# Fitting a minibinder to a bacterial PC4-domain protein

Our target was a bacterial protein containing a transcriptional coactivator p15 (PC4) C-terminal domain.

Target sequence: MAQENKLVAEFQKSDIEIVRVSLTQYRNKDYFDIRLYYQEEGEWRPTKKGLCLSQGLFLEFKKAVRALEKALAK

Starting binder, 82 residues: SKRLKKLAEAVIEELGDDAEEIGAKMAKDAHFYFDDDDDDDDDDVSAAFKLIKKALKKKGVSPPATRLALGVYGFAFIVLDD

Co-folded model of the target and the binder:
Amino acid sequence: MAQENKLVAEFQKSDIEIVRVSLTQYRNKDYFDIRLYYQEEGEWRPTKKGLCLSQGLFLEFKKAVRALEKALAK
Amino acid sequence: SKRLKKLAEAVIEELGDDAEEIGAKMAKDAHFYFDDDDDDDDDDVSAAFKLIKKALKKKGVSPPATRLALGVYGFAFIVLDD
Repeated sequence: MAQENKLVAEFQKSDIEIVRVSLTQYRNKDYFDIRLYYQEEGEWRPTKKGLCLSQGLFLEFKKAVRALEKALAK
Repeated sequence: SKRLKKLAEAVIEELGDDAEEIGAKMAKDAHFYFDDDDDDDDDDVSAAFKLIKKALKKKGVSPPATRLALGVYGFAFIVLDD
């Protein structure tokens, strides 16, 4: 999907897993990418655990994540 | 994955009509890497995704709201320990 990425945030989930948030462009449209990477032989490799959304969907996605936050509190 | 399924259903309920609007936009402007229909779909993520999609359809959840639920499920699967 994405061809060039600019890393804007990451957090380690375990000794061998890291979540990365990146900004990318595909066919002249701006996206943000959230993907899990795993460490293999000293390198971080992407997994299929990820999603990529148009940057124009950021506020809508934020609303959905807020709803998830509320569900977790129950 | 039962916990994550319940969370996705709760998000749909919380968002109400917004779930369909957001889901429709996601169907056009988002890609879920765990929803690739290729010949090497042996991974557990693709299988869980397909099962949840089927279960929501049986409950009468609309296609747009299902897309939102799957996006929330995928996000939670990436960032939460299960």

The site on the target had two parts. Its strands offered backbone hydrogen bonds and nonpolar side chains such as Phe11, Ile34 and Leu51, beside a loop carrying Lys48 and Lys49. Its helix presented Phe61, Val65, Leu68 and Leu72, flanked by charged residues.

All the structures and binding effects here were computed predictions, not laboratory measurements. Each candidate was made by mutating the binder that was then the running best.

## 1. Positions 33 and 79

We began with tyrosine 33 to proline and valine 79 to isoleucine. Tyr33, in the binder's long loop, hydrogen-bonded to target Asp33 and Arg35 and paired its backbone with Gly50. Val79, in the binder's fourth helix, rested on target Phe11.

The double change seemed to hurt predicted binding badly, and it was dropped. No reliable pose emerged. Proline lacks an amide hydrogen and may have disrupted the backbone pairing, but neither mutation was tried alone.

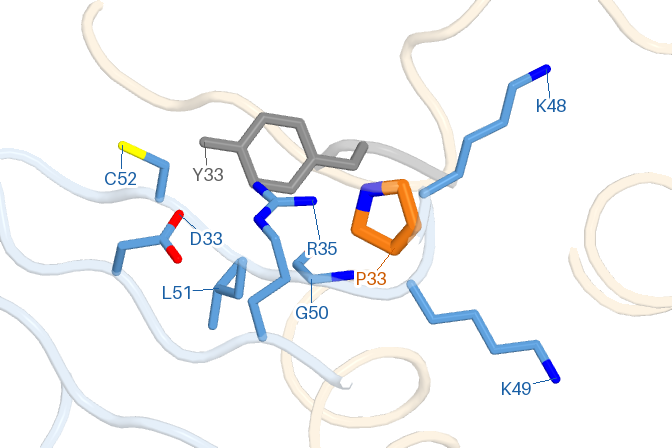
Tyrosine 33 to proline, with the old side chain gray, the new one orange, and target residues including Asp33, Arg35 and Gly50 blue. The close-ups each come from a single predicted structure, whose polar contacts are dashed; the discussion ignores those that don't recur across predictions.

## 2. Position 11

Next came valine 11 to alanine, in the first helix, where valine touched target Ala67 and Leu68.

In comparison to the running best, this binder showed a gain in predicted affinity, so Ala11 was carried forward. Alanine still met target Ala67, and binder Ile78 now reached target Ile34. A smaller side chain may have let the binder settle differently, though the contacts gave no clear explanation.

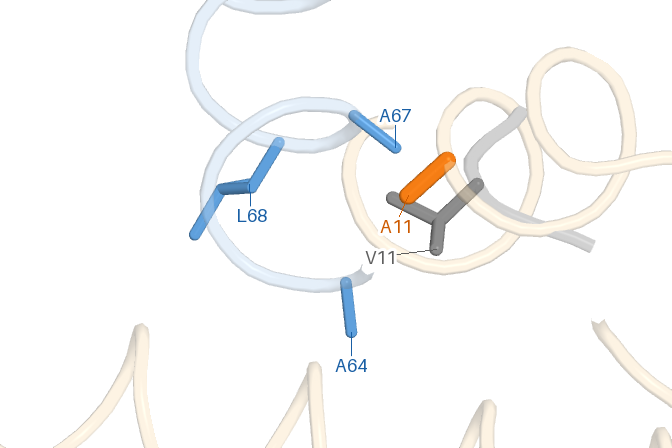
Valine 11 to alanine, beside target Ala64, Ala67 and Leu68.

## 3. Position 78

Consider isoleucine 78 to leucine, in the fourth helix. Isoleucine lay against target Val19, Ile34, Lys49 and Gly50, with its backbone hydrogen-bonded to Lys13.

With this variant, computed affinity roughly matched the running best, and isoleucine stayed. Leucine kept the hydrogen bond and met target Ile34, Leu36 and Leu51, apparently trading one nonpolar fit for an equivalent one.

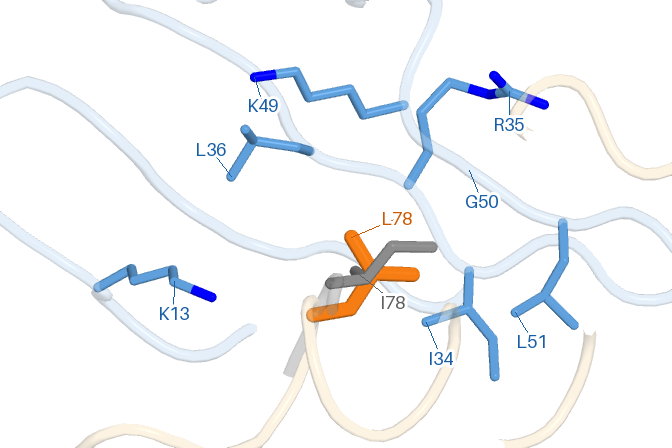
Isoleucine 78 to leucine, among target Lys13, Ile34, Leu36 and Leu51.

## 4. Positions 74 and 77

This candidate combined glycine 74 to methionine with phenylalanine 77 to tyrosine, both in the fourth helix. Glycine had no consistent partner, while phenylalanine leaned on target Lys49 and bonded through its backbone to Lys13.

The pair seemed to help predicted binding, and both joined the running best. Met74 reached target Lys49, Gly50 and Leu51, while Tyr77 kept phenylalanine's contacts. Filling the space beside glycine was a plausible reason, but the two contributions were never separated.

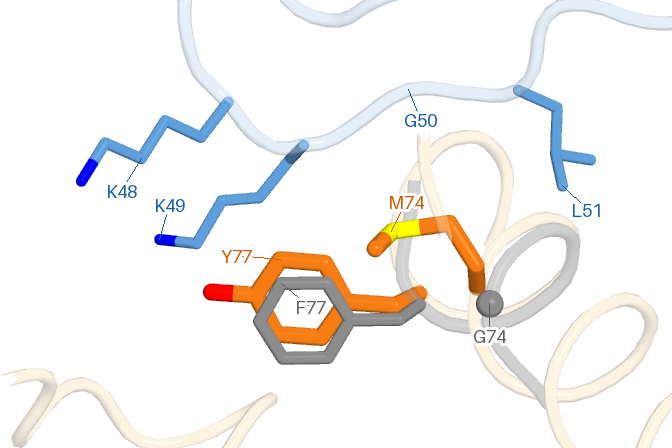
Glycine 74 to methionine and phenylalanine 77 to tyrosine, near target Lys49, Gly50 and Leu51.

## 5. Positions 12 and 75

Here isoleucine 12 to aspartate accompanied phenylalanine 75 to leucine. Ile12, in the first helix, had no regular target contact. Phe75, in the fourth, nestled among target Ile34, Leu51, Phe61, Val65 and Leu68.

Against the running best, this binder showed a large loss of predicted affinity and was discarded. It could not be placed with confidence. Leucine may have underfilled the hydrophobic pocket, or aspartate may have destabilized the binder's own helix.

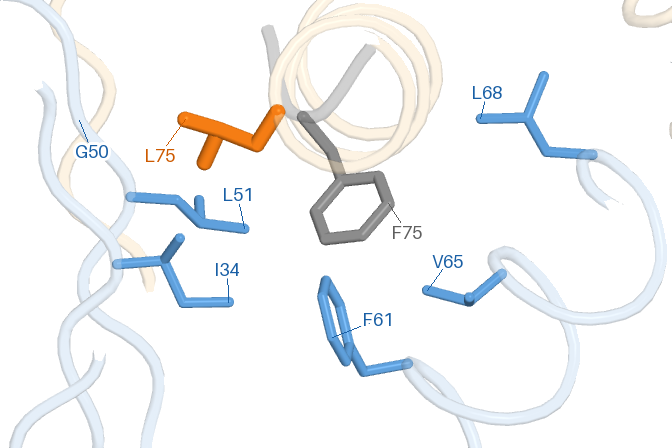
Phenylalanine 75 to leucine, among target Ile34, Phe61, Val65 and Leu68.

## 6. Position 38

Aspartate 38 to glutamate lengthened a loop residue that only grazed target Lys48.

For this variant, expected affinity was about level with the running best, which stood. Glutamate found no lasting partner, suggesting that the same charge on a longer arm offered little.

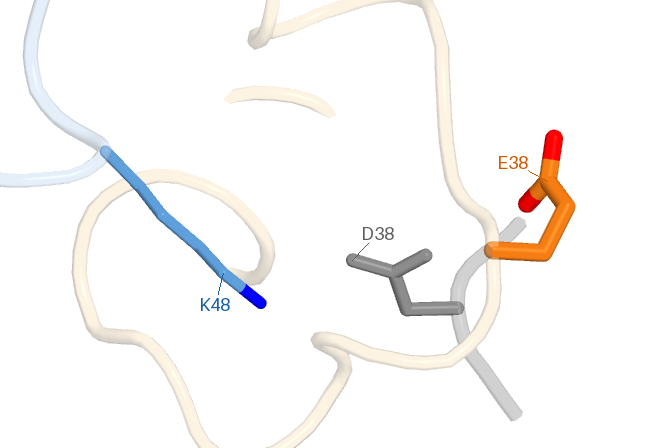
Aspartate 38 to glutamate, with target Lys48.

## 7. Position 31

In the same loop, histidine 31 to phenylalanine replaced a residue that then had no stable hold on the target.

The change seemed to do little for modelled binding and was not kept. Yet Phe31 touched target Tyr31 and Cys52 and paired its backbone with Cys52. Added contacts, then, did not guarantee a better design.

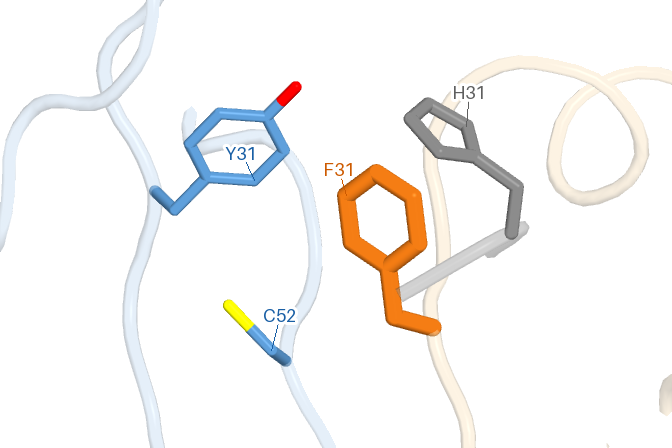
Histidine 31 to phenylalanine, near target Tyr31 and Cys52, with the old binder laid onto the new pose.

## 8. Position 80

Just past the fourth helix came leucine 80 to proline. Leucine touched target Leu72, and its backbone hydrogen-bonded to target Lys13.

Compared with the running best, the proline binder showed a steep loss of predicted affinity and was rejected. Both interactions vanished, as did the contact between binder Val79 and target Phe11. Proline's rigid ring probably distorted this end of the chain.

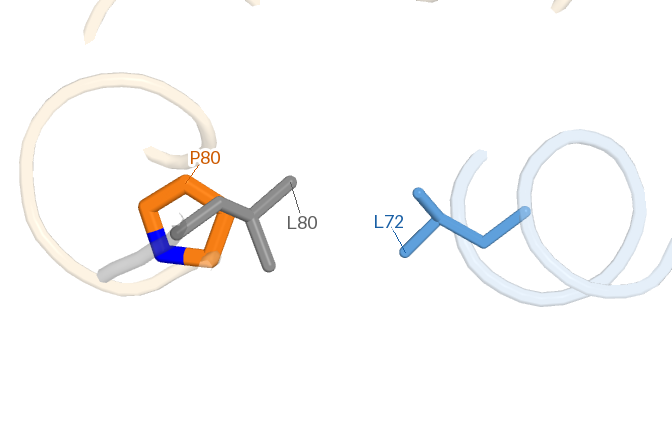
Leucine 80 to proline, with target Leu72.

## 9. Position 34

Phenylalanine 34 to isoleucine took us back to the long loop, where this residue had no persistent target contact.

With isoleucine in place, computed affinity was close to the running best, so phenylalanine remained. The new residue merely brushed target Gly50, presumably too lightly to matter.

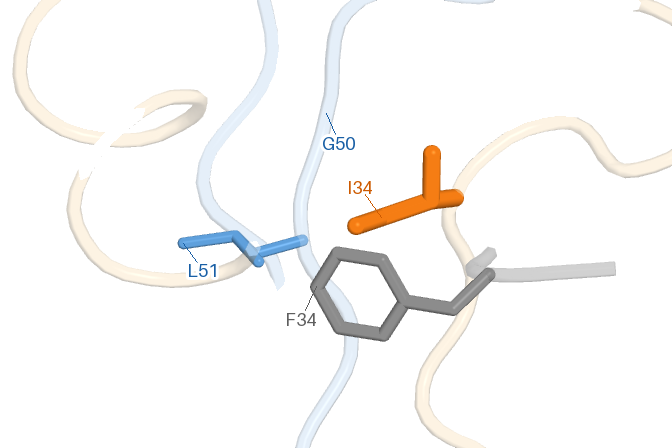
Phenylalanine 34 to isoleucine, near target Gly50 and Leu51.

## 10. Positions 11 and 25

Now take alanine 11 to isoleucine with lysine 25 to phenylalanine. In the running best, Ala11 touched target Ala67 and Leu68. Lys25, in the binder's second helix, lay on target Leu57 and formed a salt bridge with Glu60.

These changes seemed to hurt predicted binding severely, and neither was kept. Ile11 touched only target Leu68, while Phe25 met Leu57 and Glu60 without the salt bridge. Losing that charge pair, crowding position 11, or both could have been responsible.

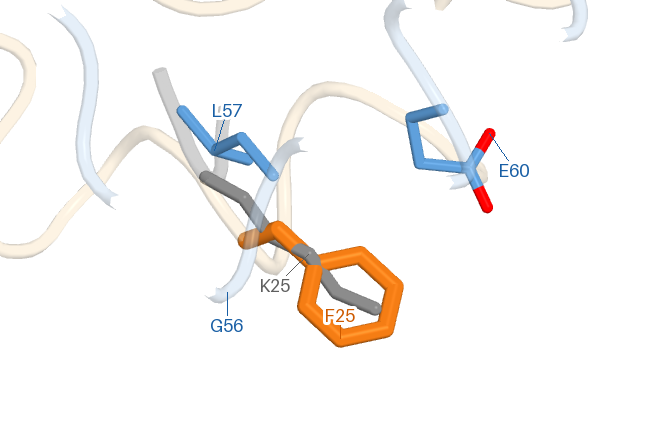
Lysine 25 to phenylalanine, near target Leu57 and Glu60, with the old binder laid onto the new pose.

## 11. Positions 32 and 78

This candidate paired phenylalanine 32 to isoleucine with isoleucine 78 to methionine. The loop phenylalanine had no steady partner. Ile78 touched target Val19, Ile34, Arg35, Lys49 and Gly50 and hydrogen-bonded to Lys13.

Beside the running best, this binder showed essentially no change in predicted affinity and was set aside. Ile32 skimmed target Gly50 and Leu51. Met78 lost the hydrogen bond but covered similar ground, and a new salt bridge from binder Asp44 to target Lys49 may have compensated.

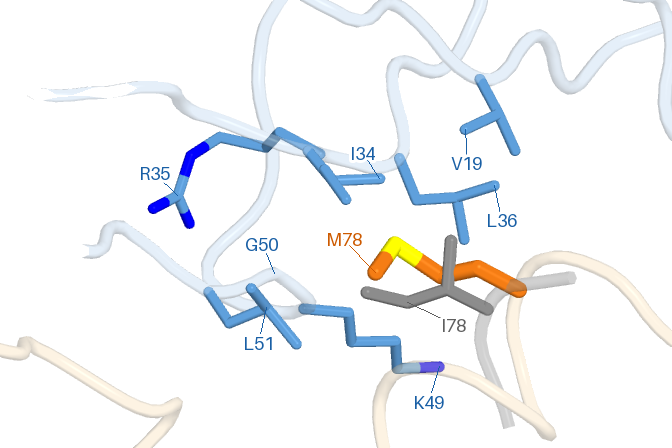
Isoleucine 78 to methionine, among target Val19, Ile34, Arg35 and Leu51.

## 12. Position 33

Next was tyrosine 33 to threonine. By now, this loop tyrosine made only glancing contact with target Gly50 and Leu51.

The variant's modelled affinity about equalled the running best, and tyrosine was retained. Threonine hydrogen-bonded to target Arg35, so in this setting the aromatic ring appeared dispensable.

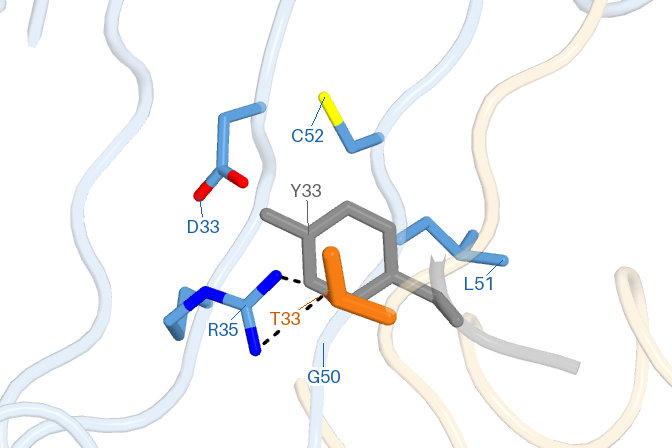
Tyrosine 33 to threonine, near target Arg35, Gly50 and Leu51.

## 13. Position 80

Leucine 80 to aspartate revisited the residue that rested on target Leu72 and hydrogen-bonded to Lys13.

The change seemed to hurt computed binding, so leucine stayed. Aspartate preserved the backbone bond but lost target Leu72. That suggested the nonpolar side chain mattered in itself, since a short, charged group makes a poor neighbor for leucine.

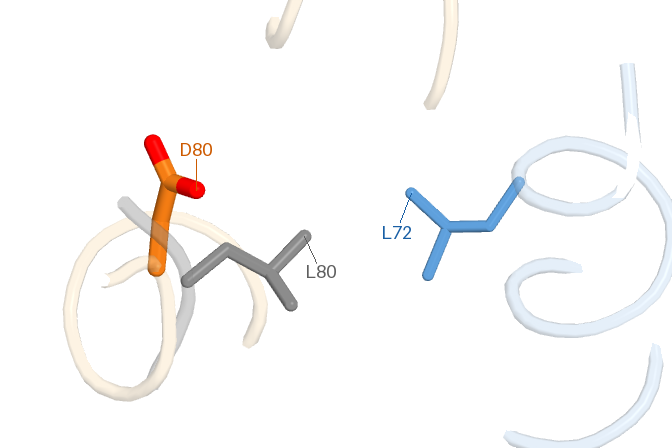
Leucine 80 to aspartate, with target Leu72.

## 14. Position 78

Isoleucine 78 to valine shortened the side chain lying against target Val19, Ile34, Arg35, Lys49 and Gly50.

In comparison to the running best, this binder showed about the same predicted affinity and was not adopted. Valine kept the backbone bond to target Lys13 and touched Val19, Arg35, Leu36 and Lys49. This patch apparently accepted several nonpolar shapes.

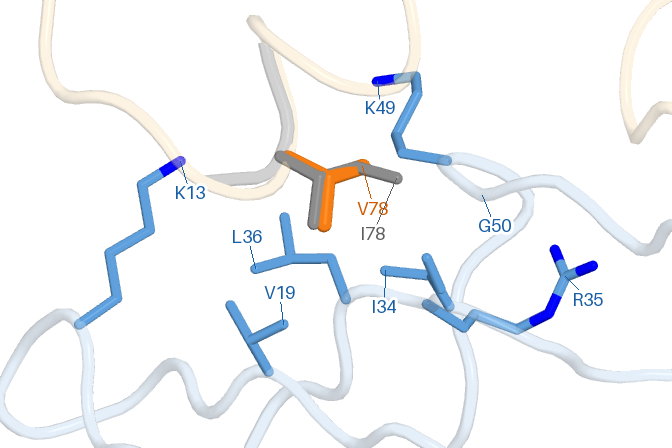
Isoleucine 78 to valine, among target Lys13, Val19, Arg35 and Leu36.

## 15. Position 79

Valine 79 to arginine put a charge where the fourth helix met target Phe11.

With this variant, expected affinity decreased relative to the running best, and valine stayed. Arginine hardly reached Phe11, and binder Leu80 lost its backbone bond to target Lys13. The long, charged side chain probably fitted poorly and unsettled its neighbor.

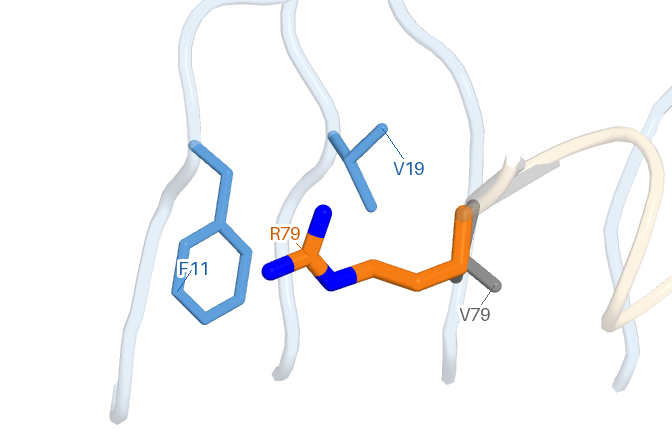
Valine 79 to arginine, near target Phe11 and Val19.

## 16. Position 71

Glycine 71 to isoleucine added bulk in the fourth helix, where glycine scarcely met target Leu51.

The change seemed to help predicted binding, and this candidate became the running best. Isoleucine settled against target Leu51, while binder Met26 moved from target Leu53 to Leu57, Glu60 and Phe61. It likely filled a nonpolar gap, and replacing flexible glycine may also have steadied the helix.

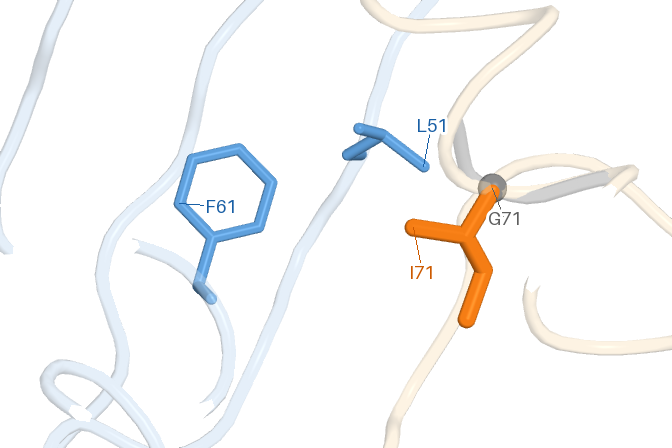
Glycine 71 to isoleucine, beside target Leu51 and Phe61.

## 17. Position 71

Isoleucine 71 to valine trimmed that side chain resting on target Leu51.

Compared with the running best, the valine binder showed no appreciable change in computed affinity, so isoleucine remained. Valine touched target Leu51 and Phe61, suggesting that either branched side chain could occupy the space.

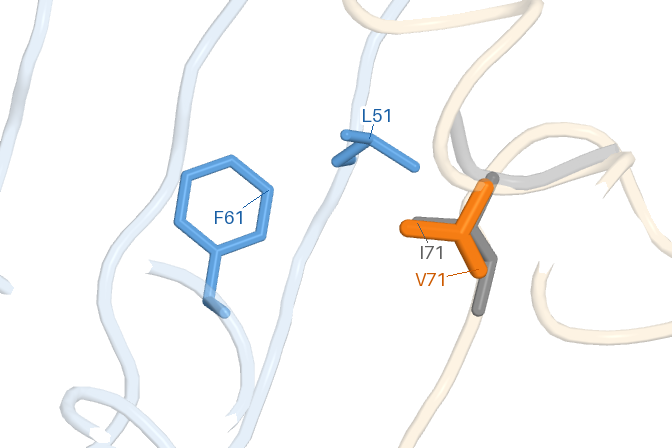
Isoleucine 71 to valine, beside target Leu51 and Phe61.

## What this target wanted from a binder

The overall best carried valine 11 to alanine, glycine 71 to isoleucine, glycine 74 to methionine and phenylalanine 77 to tyrosine. Its predicted binding was far better than the starting binder's, and its interface was modelled with confidence.

Final sequence: SKRLKKLAEAAIEELGDDAEEIGAKMAKDAHFYFDDDDDDDDDDVSAAFKLIKKALKKKGVSPPATRLALIVYMFAYIVLDD

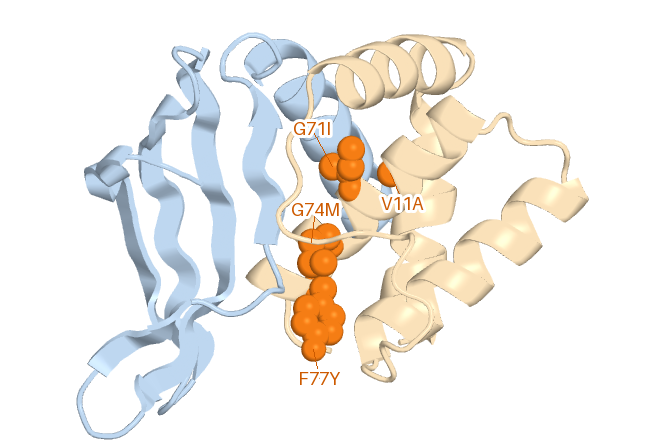
The whole final complex, with the target pale blue, the binder pale orange, and side chains that differ from the start as orange spheres.

So what should we take away? The predictions favored a well-filled hydrophobic face on the binder's fourth helix. That meant isoleucine or valine at 71 against target Leu51, Phe75 between the target's strands and helix, and Met74 with Tyr77, which were tested only together. Position 78 accepted several aliphatic side chains, while 79 and 80 favored nonpolar residues facing target Phe11 and Leu72, with nearby backbone bonds to Lys13.

Along the target's helix, the predictions preferred alanine to valine at binder position 11, and the best design retained Lys25 opposite target Glu60. The binder's long loop tolerated several substitutions without rewarding any.

The predictions argued against arginine at 79 and against aspartate or proline at 80. They also cautioned against proline at 33, aspartate at 12, leucine at 75, isoleucine at 11 and phenylalanine at 25, although each of those appeared only alongside a second mutation.